Variants of an antibody Fv against a peptidyl-prolyl cis-trans isomerase

The target is a peptidyl-prolyl cis-trans isomerase: MTAQNGSTVKVHYTGTLKEDGSQFDSSEGREPLEFKLGEGMVIAGFEKAVIGKSAGDTVTVEIPPEEGYGSPSEELVFQVRREQLPPTVELEEGIMLEIRTEDGQPAYVRVTEFDEELVTLDGNHPLSGQTLVFDIEIVEVA

The starting Fv, numbered sequentially along each chain, is: VH: QVQLQESGPGLVKPSQTLSLTCSFSGFSLSNSTPAIGWIRQPSGKGLEWLAHIYSYPGKVYNPSLKSRLTISKDTSKNQVSLKITSVTAADTAVYFCAHLLELVQVFDYWGQGTLVTVSS VL: DIQMTQSTSSLSASVGDRVTITCRASQSISKYLNWYQQKPGKAVKLLIYYASILQSGVPSRFSGSGSGTDYTLTISSLQQEDFATYFCQQNYSYPWTFGQGTKLEIK

Modelled complex:
């Protein structure tokens, strides 16, 4: 059985950053990840690598940013005044904040720099701009 | 084989800092930790997500605890720690650590939990 | 914050019964809904994620469905080992929140 859109697949995988080879995620030592192809449950490059594969296949794929977590955008990096944030929020580098867009949808930003006057917020995914390398084993196609 | 084990003080006095440690094994992240979250359950009540820390730079806290939380990791010891300052009886709960599967953002493997009681 | 409501706090059922547990979100969560099982003395277990995807190793008698604000967990033929408390959880928006739980008890 060959994986296609609408298939449910089980995979083992290991994800690393091409830049320095560091691992950021792996299913090793746990149950295989199950997901349905064509629903956008995982990044696009991962789905594309699994399409056309069968149980027992292995594949190593390089996923460029546009098929991974996106290219970083300077429009998603902005500063606010410290006073514009709730005073009860204790800031530290790397903390995530939820904001609401104009249409009421949640959006998440990470604090990358701050001082007593200004806070730099980054709405890009932390892995944006990274080329990802996935080693994928297809365990089951249904 | 992935394993997660919580450890904590068992008993903490009000106003003190509660420190919890999640020890894990079975991951091959030599210069980082797996993504780990903390969830608690007060006696006879539901589950409350507290915080998680990613394998990459990034951490998220539940704002309902008003900045009393600090999550940190120690890659050399394969540990993730949670601190809760200024505890009260309301912080009495079973505390779980759990692995966050980053690709789909779910808690796919949980520890057994450790009970912490806040009492004078 | 997104409130997750499991309107039934406990259900009584017999082995072999079909059981449905419901969960409602206070706003649309776009299928970012997970189901967990908790038994006394055991670790919490992920059953279902993204509303309908069965976690590996979970028996096929479990299924999930729903969209928008309304989600269900169904056990098609209840087994003795299925008596437990079931929690829904949304991972759409921080803070991630759980329903209050539905305890499934022997009738």
């Amino acid at each position: 059985m060959t994986a296609q859109n609408g298939s449910t697949v089980k995979v083992h995988y290991t994800g690393t950053l091409k830049e320095d080879g560091s691992q950021f995620d792996s299913s090793e030592g746990r149950e295989p990840l199950e997901f349905k192809l064509g629903e956008g449950m995982v990044i696009a490059g991962f789905e594309k690598a699994v399409i056309g594969k069968s149980a027992g296949d292995t594949v190593t794929v390089e996923i460029p940013p546009e098929e991974g977590y996106g290219s970083p955008s300077e429009e998603l990096v902005f500063q606010v005044r410290r006073e514009q944030l709730p005073p009860t929020v204790e800031l530290e580098e790397g903390i995530m904040l939820e904001i609401r867009t104009e249409d009421g949808q949640p959006a998440y930003v990470r604090v990358t720099e701050f001082d007593e006057e200004l806070v730099t917020l980054d709405g890009n995914h932390p892995l944006s701009g990274q080329t990802l390398v996935f080693d994928i084993e297809i365990v089951e196609v249904a | 084989q992935v394993q997660l084990q919580e450890s904590g003080p068992g008993l903490v006095k009000p106003s003190q800092t509660l420190s919890l440690t999640c020890s894990f094994s079975g991951f091959s992240l030599s210069n980082s930790t797996p993504a780990i979250g903390w969830i608690r359950q007060p006696s006879g009540k539901g589950l409350e997500w507290l915080a998680h820390i990613y394998s990459y730079p990034g951490k998220v806290y539940n704002p309902s605890l008003k900045s009393r939380l600090t999550i940190s990791k120690d890659t050399s010891k394969n540990q993730v720690s949670l601190k809760i300052t200024s505890v009260t009886a309301a912080d009495t709960a079973v505390y779980f650590c759990a692995h966050l599967l980053e690709l789909v953002q779910v808690f796919d493997y949980w520890g057994q939990g450790t009970l912490v009681t806040v009492s004078s | 914050d997104i409130q997750m409501t499991q309107s039934t706090s406990s259900l009584s059922a017999s082995v072999g019964d079909r059981v449905t547990i419901t969960c409602r979100a206070s706003q649309s969560i776009s299928k970012y809904l997970n189901w967990y099982q908790q038994k006394p003395g055991k670790a919490v277990k992920l059953l279902i994620y993204y509303a309908s995807i069965l976690q590996s190793g979970v028996p096929s008698r479990f299924s999930g469905s729903g969209s928008g604000t309304d989600y269900t967990l169904t056990i098609s033929s209840l087994q003795q080992e299925d008596f437990a408390t079931y929690f829904c959880q949304q991972n759409y928006s921080y803070p991630w929140t759980f329903g209050q739980g539905t305890k499934l008890e022997i009738k």

Every structure and binding outcome here comes from computation, and none has been measured.

Variant 1. With the starting design as our reference, we begin with light I53F in CDR-L2, where the isoleucine rests against target E34 and M41. Predicted affinity is lower, so the reference stays. The complex cannot be modelled reliably, which leaves no new contacts to inspect. A rigid aromatic ring may simply need more room than this spot offers.

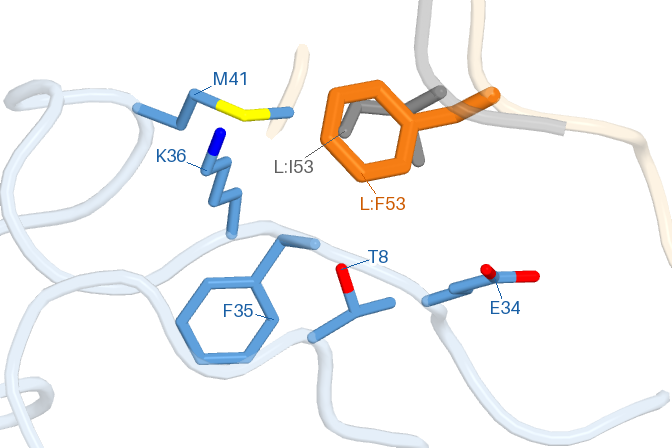
Light I53F beside target E34, F35 and M41, with the old side chain in gray, the new one in orange and target residues in blue. Throughout, dashed lines are the polar contacts of just the one model drawn; only those that persist from model to model count as bonds in the text.

Variant 2. Next is heavy P57Y in CDR-H2, at a proline that only grazes target R110 and P126. This swap lowers predicted affinity, and we keep the proline. No dependable binding geometry emerges. Proline restricts the backbone, so it may be shaping the loop in a way that tyrosine cannot.

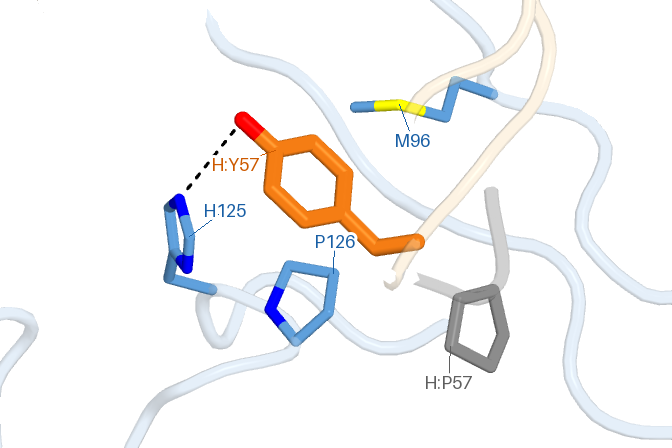
Heavy P57Y near target M96, H125 and P126.

Variant 3. Light Y92F removes the hydroxyl from a CDR-L3 tyrosine that hydrogen-bonds to target Q105. Predicted affinity is essentially unchanged, and the reference stands. The phenylalanine makes no lasting contact, while elsewhere heavy S28 packs against target E28 and heavy S30 hydrogen-bonds to target Q23. Either the lost bond is worth little or these contacts make up for it.

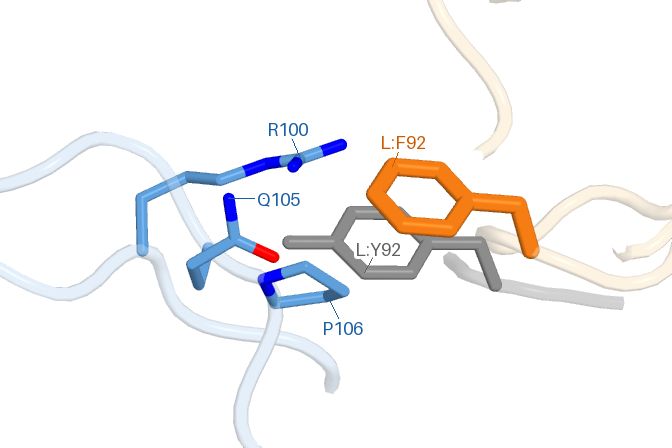
Light Y92F with target R100, Q105 and P106.

Variant 4. Heavy G58A adds a methyl group in CDR-H2, where the glycine just brushes target G94. Predicted affinity is much higher, and this becomes the reference. The alanine lies against target M96. It probably fills a small gap with nonpolar surface, and it may also steady the loop, since alanine allows fewer backbone conformations than glycine.

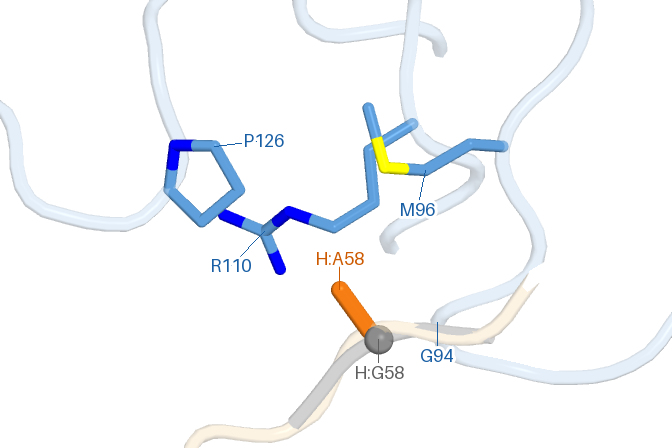
Heavy G58A among target G94, M96, R110 and P126.

Variant 5. Now consider heavy E102V in CDR-H3. The glutamate sits against target D25 and hydrogen-bonds to it through its own backbone. The result is higher predicted affinity, and we carry the valine forward. Both contacts survive. Heavy P57 gains a backbone hydrogen bond to target R110 and heavy K59 meets target I95, although heavy S55 leaves target F24. The likely benefit is that a negative charge no longer sits beside an aspartate, while the backbone bond is preserved.

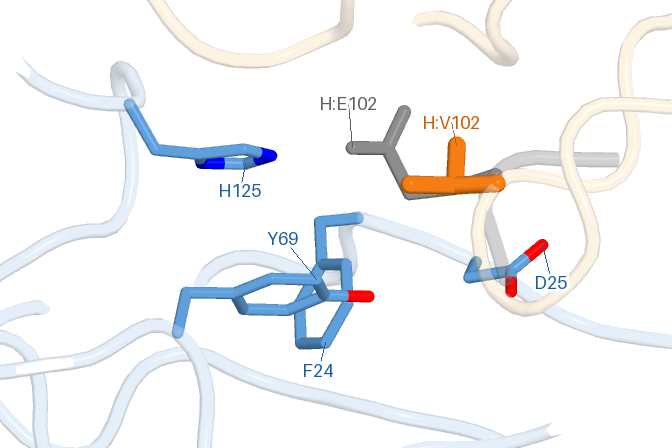
Heavy E102V beside target F24, D25, Y69 and H125.

Variant 6. Three swaps come together: heavy S32Y, heavy K59S and light S56R. Heavy S32, in CDR-H1, hydrogen-bonds to the backbone of target Q23, and light S56, in CDR-L2, touches target E31 and P32. Heavy K59, in CDR-H2, forms a salt bridge with target E92, leans on E92 and I95, and pairs backbone to backbone with target G94 and M96. Predicted affinity is much lower, and none is kept. The tyrosine touches target Q23 and the arginine target E31, but the new serine hardly reaches target G94. Losing the lysine's network is a plausible cause, though we cannot separate the three effects.

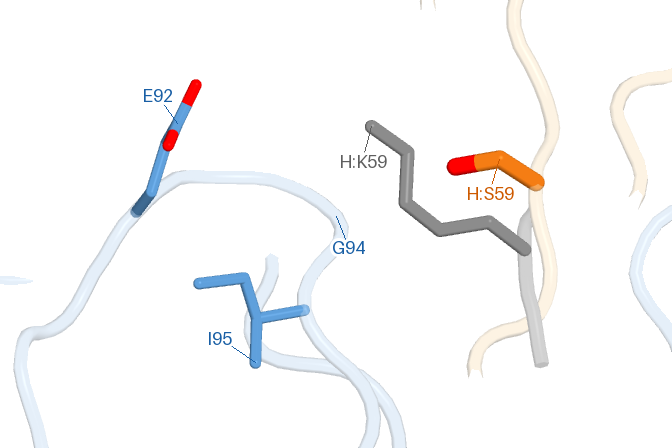
Heavy K59S with target E92, G94 and I95.

Variant 7. Heavy Y56L replaces a CDR-H2 ring that lies against target F24, P126 and L127. Here predicted affinity comes out far lower, so the tyrosine stays. The leucine makes only glancing contact with target L17. Heavy Y54 takes over target P126 and L127, but heavy P57 loses its bond to target R110 and heavy K59 its packing against target E92. Hydrophobicity alone seems insufficient: the broad ring probably both covers this patch and positions the loop.

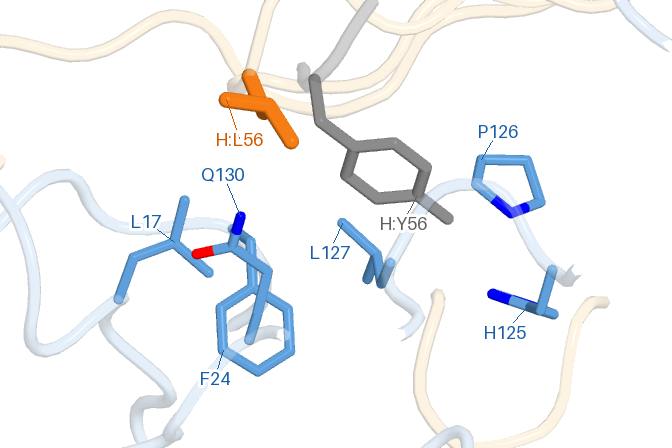
Heavy Y56L amid target L17, F24, P126 and L127.

Variant 8. Heavy F27D puts an acid into CDR-H1, replacing a phenylalanine that scarcely meets target R30. Predicted affinity stays about level, and the swap is not adopted. The aspartate finds no stable partner, even with that arginine in the region. Heavy H99 gains a hydrogen bond to target R30, while heavy L29 loses touch with target Q23. The side chain at heavy 27 appears to contribute little.

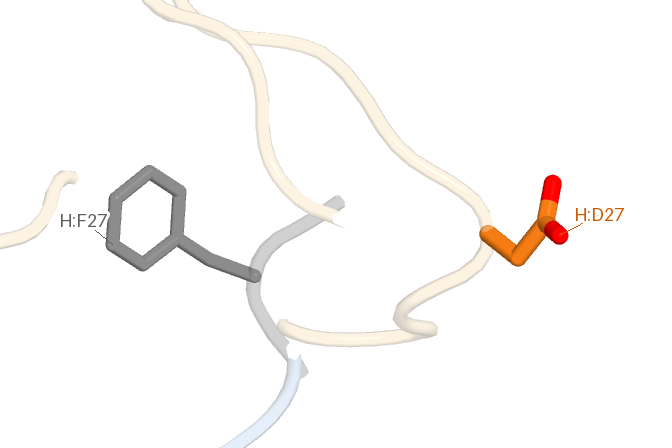
Heavy F27D, with the old binder laid onto the new pose and no target residue near enough to draw.

Variant 9. This variant combines heavy N31D, heavy L103F and light I53L. Heavy N31, in CDR-H1, has no consistent contact, and light I53 touches target E34 and M41. Heavy L103, in CDR-H3, nestles among target Y13, V42, I43 and F46, with its backbone bonded to target D25. Together they give much lower predicted affinity, and the reference holds. There is no trustworthy pose to examine. Phenylalanine may overfill the leucine's hydrophobic pocket, but either of the other swaps could also be responsible.

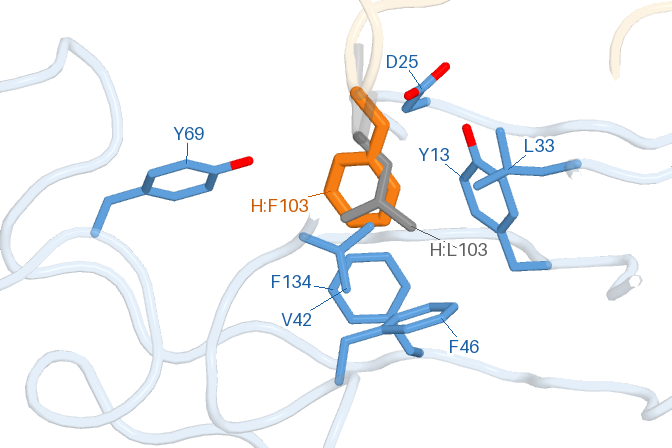
Heavy L103F among target Y13, D25, V42 and F46.

Variant 10. Take heavy S55M and Y56V in CDR-H2, along with light I53K. The serine hydrogen-bonds to the backbone of target Q23, the tyrosine covers target F24, P126 and L127, and the isoleucine meets target E34 and M41. Predicted affinity is far lower, so all three are set aside. The modelled placement is too uncertain to give contacts. Removing the ring was costly on its own in variant 7, which makes it a reasonable suspect, and methionine also lacks the serine's hydroxyl.

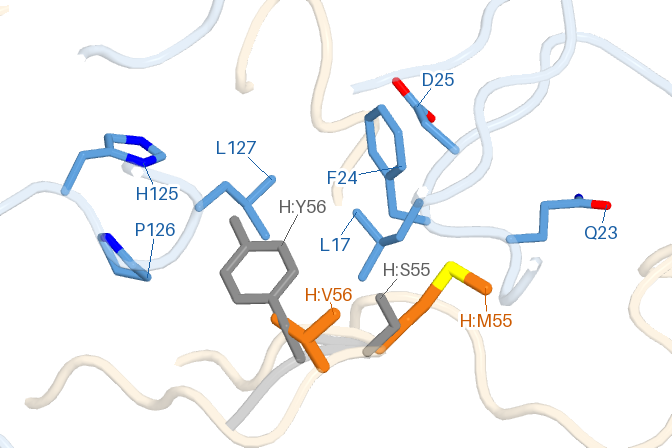
Heavy Y56V and S55M near target Q23, F24, P126 and L127.

Variant 11. Heavy F27D returns, now with heavy V60W and V102K. The phenylalanine skims target R30, heavy V60 in CDR-H2 rests on target M96, and heavy V102 holds its two contacts with target D25. The combination has much lower predicted affinity and is dropped. The tryptophan and lysine keep the old contacts and add target Y108 and Y69 respectively, while the aspartate again has no partner. These contacts do not explain the loss. Since heavy F27D alone was neutral, crowding by the larger residues or partial burial of the lysine's charge is a possibility.

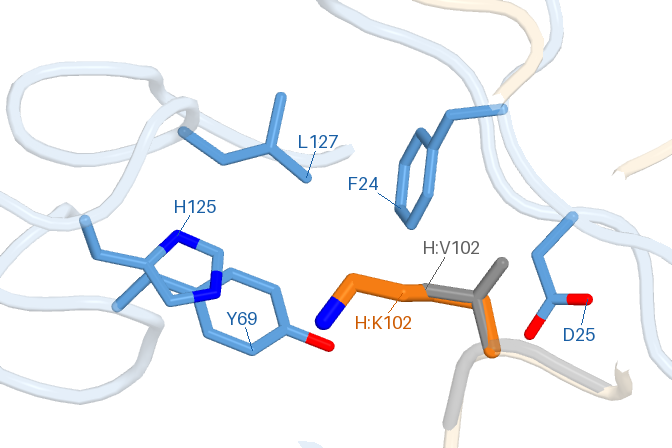
Heavy V102K with target F24, D25, Y69 and H125.

Variant 12. Heavy L101R changes a CDR-H3 leucine that sits loosely beside target Y13, D25, S26, S27 and R30. Predicted affinity is lower than the reference's, and leucine remains. The arginine packs against target Y13 and L33 and hydrogen-bonds to the backbone of target E31, but it also comes close to target R30. Repulsion between the two arginines, along with the cost of taking a charge out of water, may outweigh the added contacts.

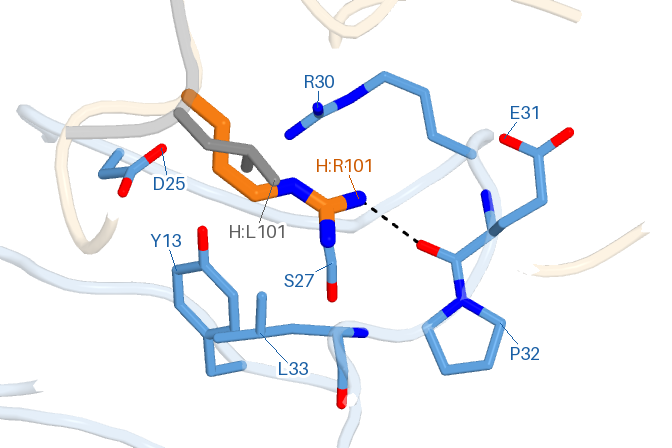
Heavy L101R beside target Y13, R30, E31 and L33.

Variant 13. Next come heavy K59R, L101E and V102D. The lysine engages target E92 and G94 through M96, the leucine lies loosely near target D25 and R30, and the valine sits on target D25. We get much lower predicted affinity and keep the reference. The arginine retains the salt bridge and backbone pairing but loses target I95. The glutamate bonds to target Y13 and bridges to target R30, yet both new acids lie near target D25, and heavy 102 loses its backbone bond there. Clustered negative charge is a likely problem, consistent with variant 5, although no swap is isolated.

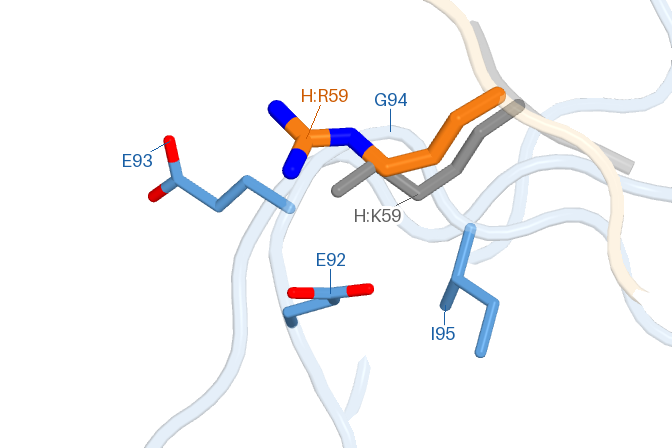
Heavy K59R alongside target E92, E93, G94 and I95.

Variant 14. Heavy L29F and S30R in CDR-H1 are joined by light I53T. The leucine contacts target Q23, the serine only brushes it, and the isoleucine lies against target E34 and M41. Predicted affinity is higher, and all three enter the reference. The phenylalanine spreads across target Q23, F24, D25 and S26, and heavy R30 hydrogen-bonds to target Q23 through its backbone. The threonine, beta-branched like isoleucine, keeps the same partners. A closer fit of CDR-H1 may explain the gain, but the credit belongs to the set.

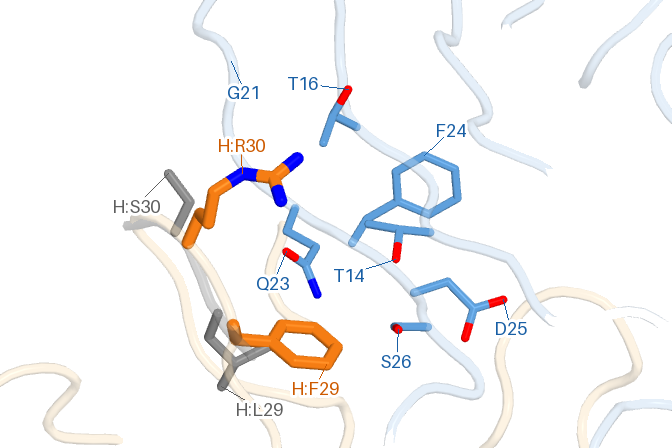
Heavy L29F and S30R with target Q23, F24, D25 and S26.

Variant 15. Heavy R30S and A58G restore two starting residues, accompanied by heavy K59R. In the reference, heavy R30 bonds to target Q23, heavy A58 now rests on target P126, and heavy K59 holds its network around target E92. Predicted affinity is much lower, leaving the reference in place. Neither serine nor glycine keeps a stable contact. Heavy R59 retains the salt bridge but not the backbone pairing with target G94 and M96. Arginine allowed that pairing in variant 13, so the glycine may be loosening the loop, as variant 4 would suggest, though the effects are mixed together here.

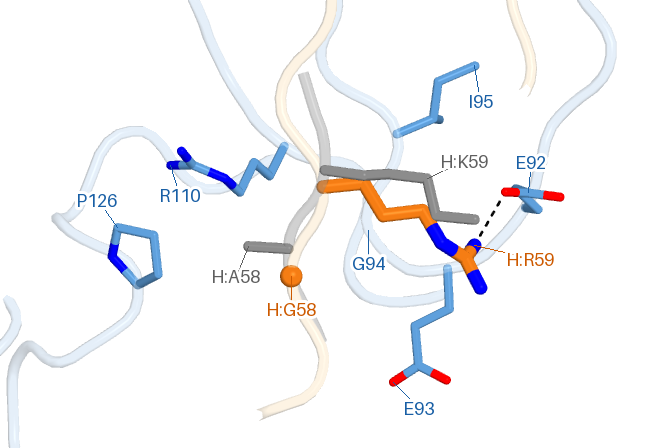
Heavy K59R and A58G near target E92, G94, I95 and P126.

The best design overall is variant 14, carrying heavy L29F, S30R, G58A and E102V with light I53T. Its predicted affinity is much higher than the start's, and its interface is modelled with confidence. Its sequence is: VH: QVQLQESGPGLVKPSQTLSLTCSFSGFSFRNSTPAIGWIRQPSGKGLEWLAHIYSYPAKVYNPSLKSRLTISKDTSKNQVSLKITSVTAADTAVYFCAHLLVLVQVFDYWGQGTLVTVSS VL: DIQMTQSTSSLSASVGDRVTITCRASQSISKYLNWYQQKPGKAVKLLIYYASTLQSGVPSRFSGSGSGTDYTLTISSLQQEDFATYFCQQNYSYPWTFGQGTKLEIK

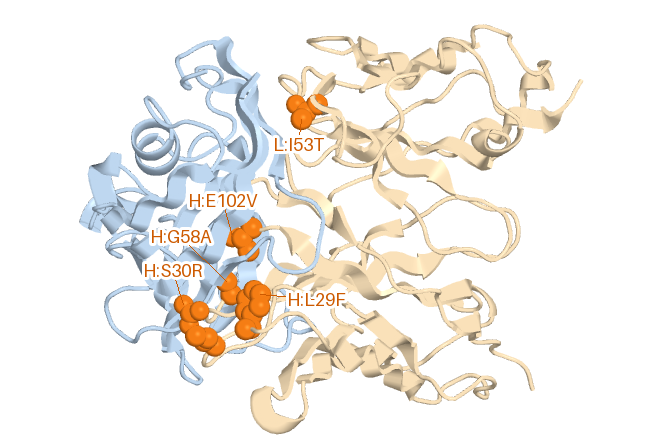
The whole final complex, with the target in pale blue, the binder in pale orange and side chains that differ from the start as orange spheres.

So what does this target want? In CDR-H2, the predictions favor tyrosine at heavy 56 over target F24, P126 and L127, followed by proline at heavy 57 and alanine at heavy 58. Single swaps support all three. Lysine at heavy 59, facing target E92, also appears preferred, though it is only tested in combinations.

In CDR-H3, they favor uncharged aliphatic residues: leucine at heavy 101, valine at heavy 102 beside target D25 and, less certainly, leucine at heavy 103 in the hydrophobic pocket. Phenylalanine at heavy 29 and arginine at heavy 30 along target Q23 are favored as a group with a compact threonine at light 53. The ring at heavy 27 and the hydroxyl at light 92 seem dispensable.

The predictions argue against glycine at heavy 58, losing the ring at heavy 56, adding one at light 53, and placing acids near target D25 or arginine at heavy 101 near target R30. Extra contacts are no guarantee of higher predicted affinity when size or charge suits the site poorly.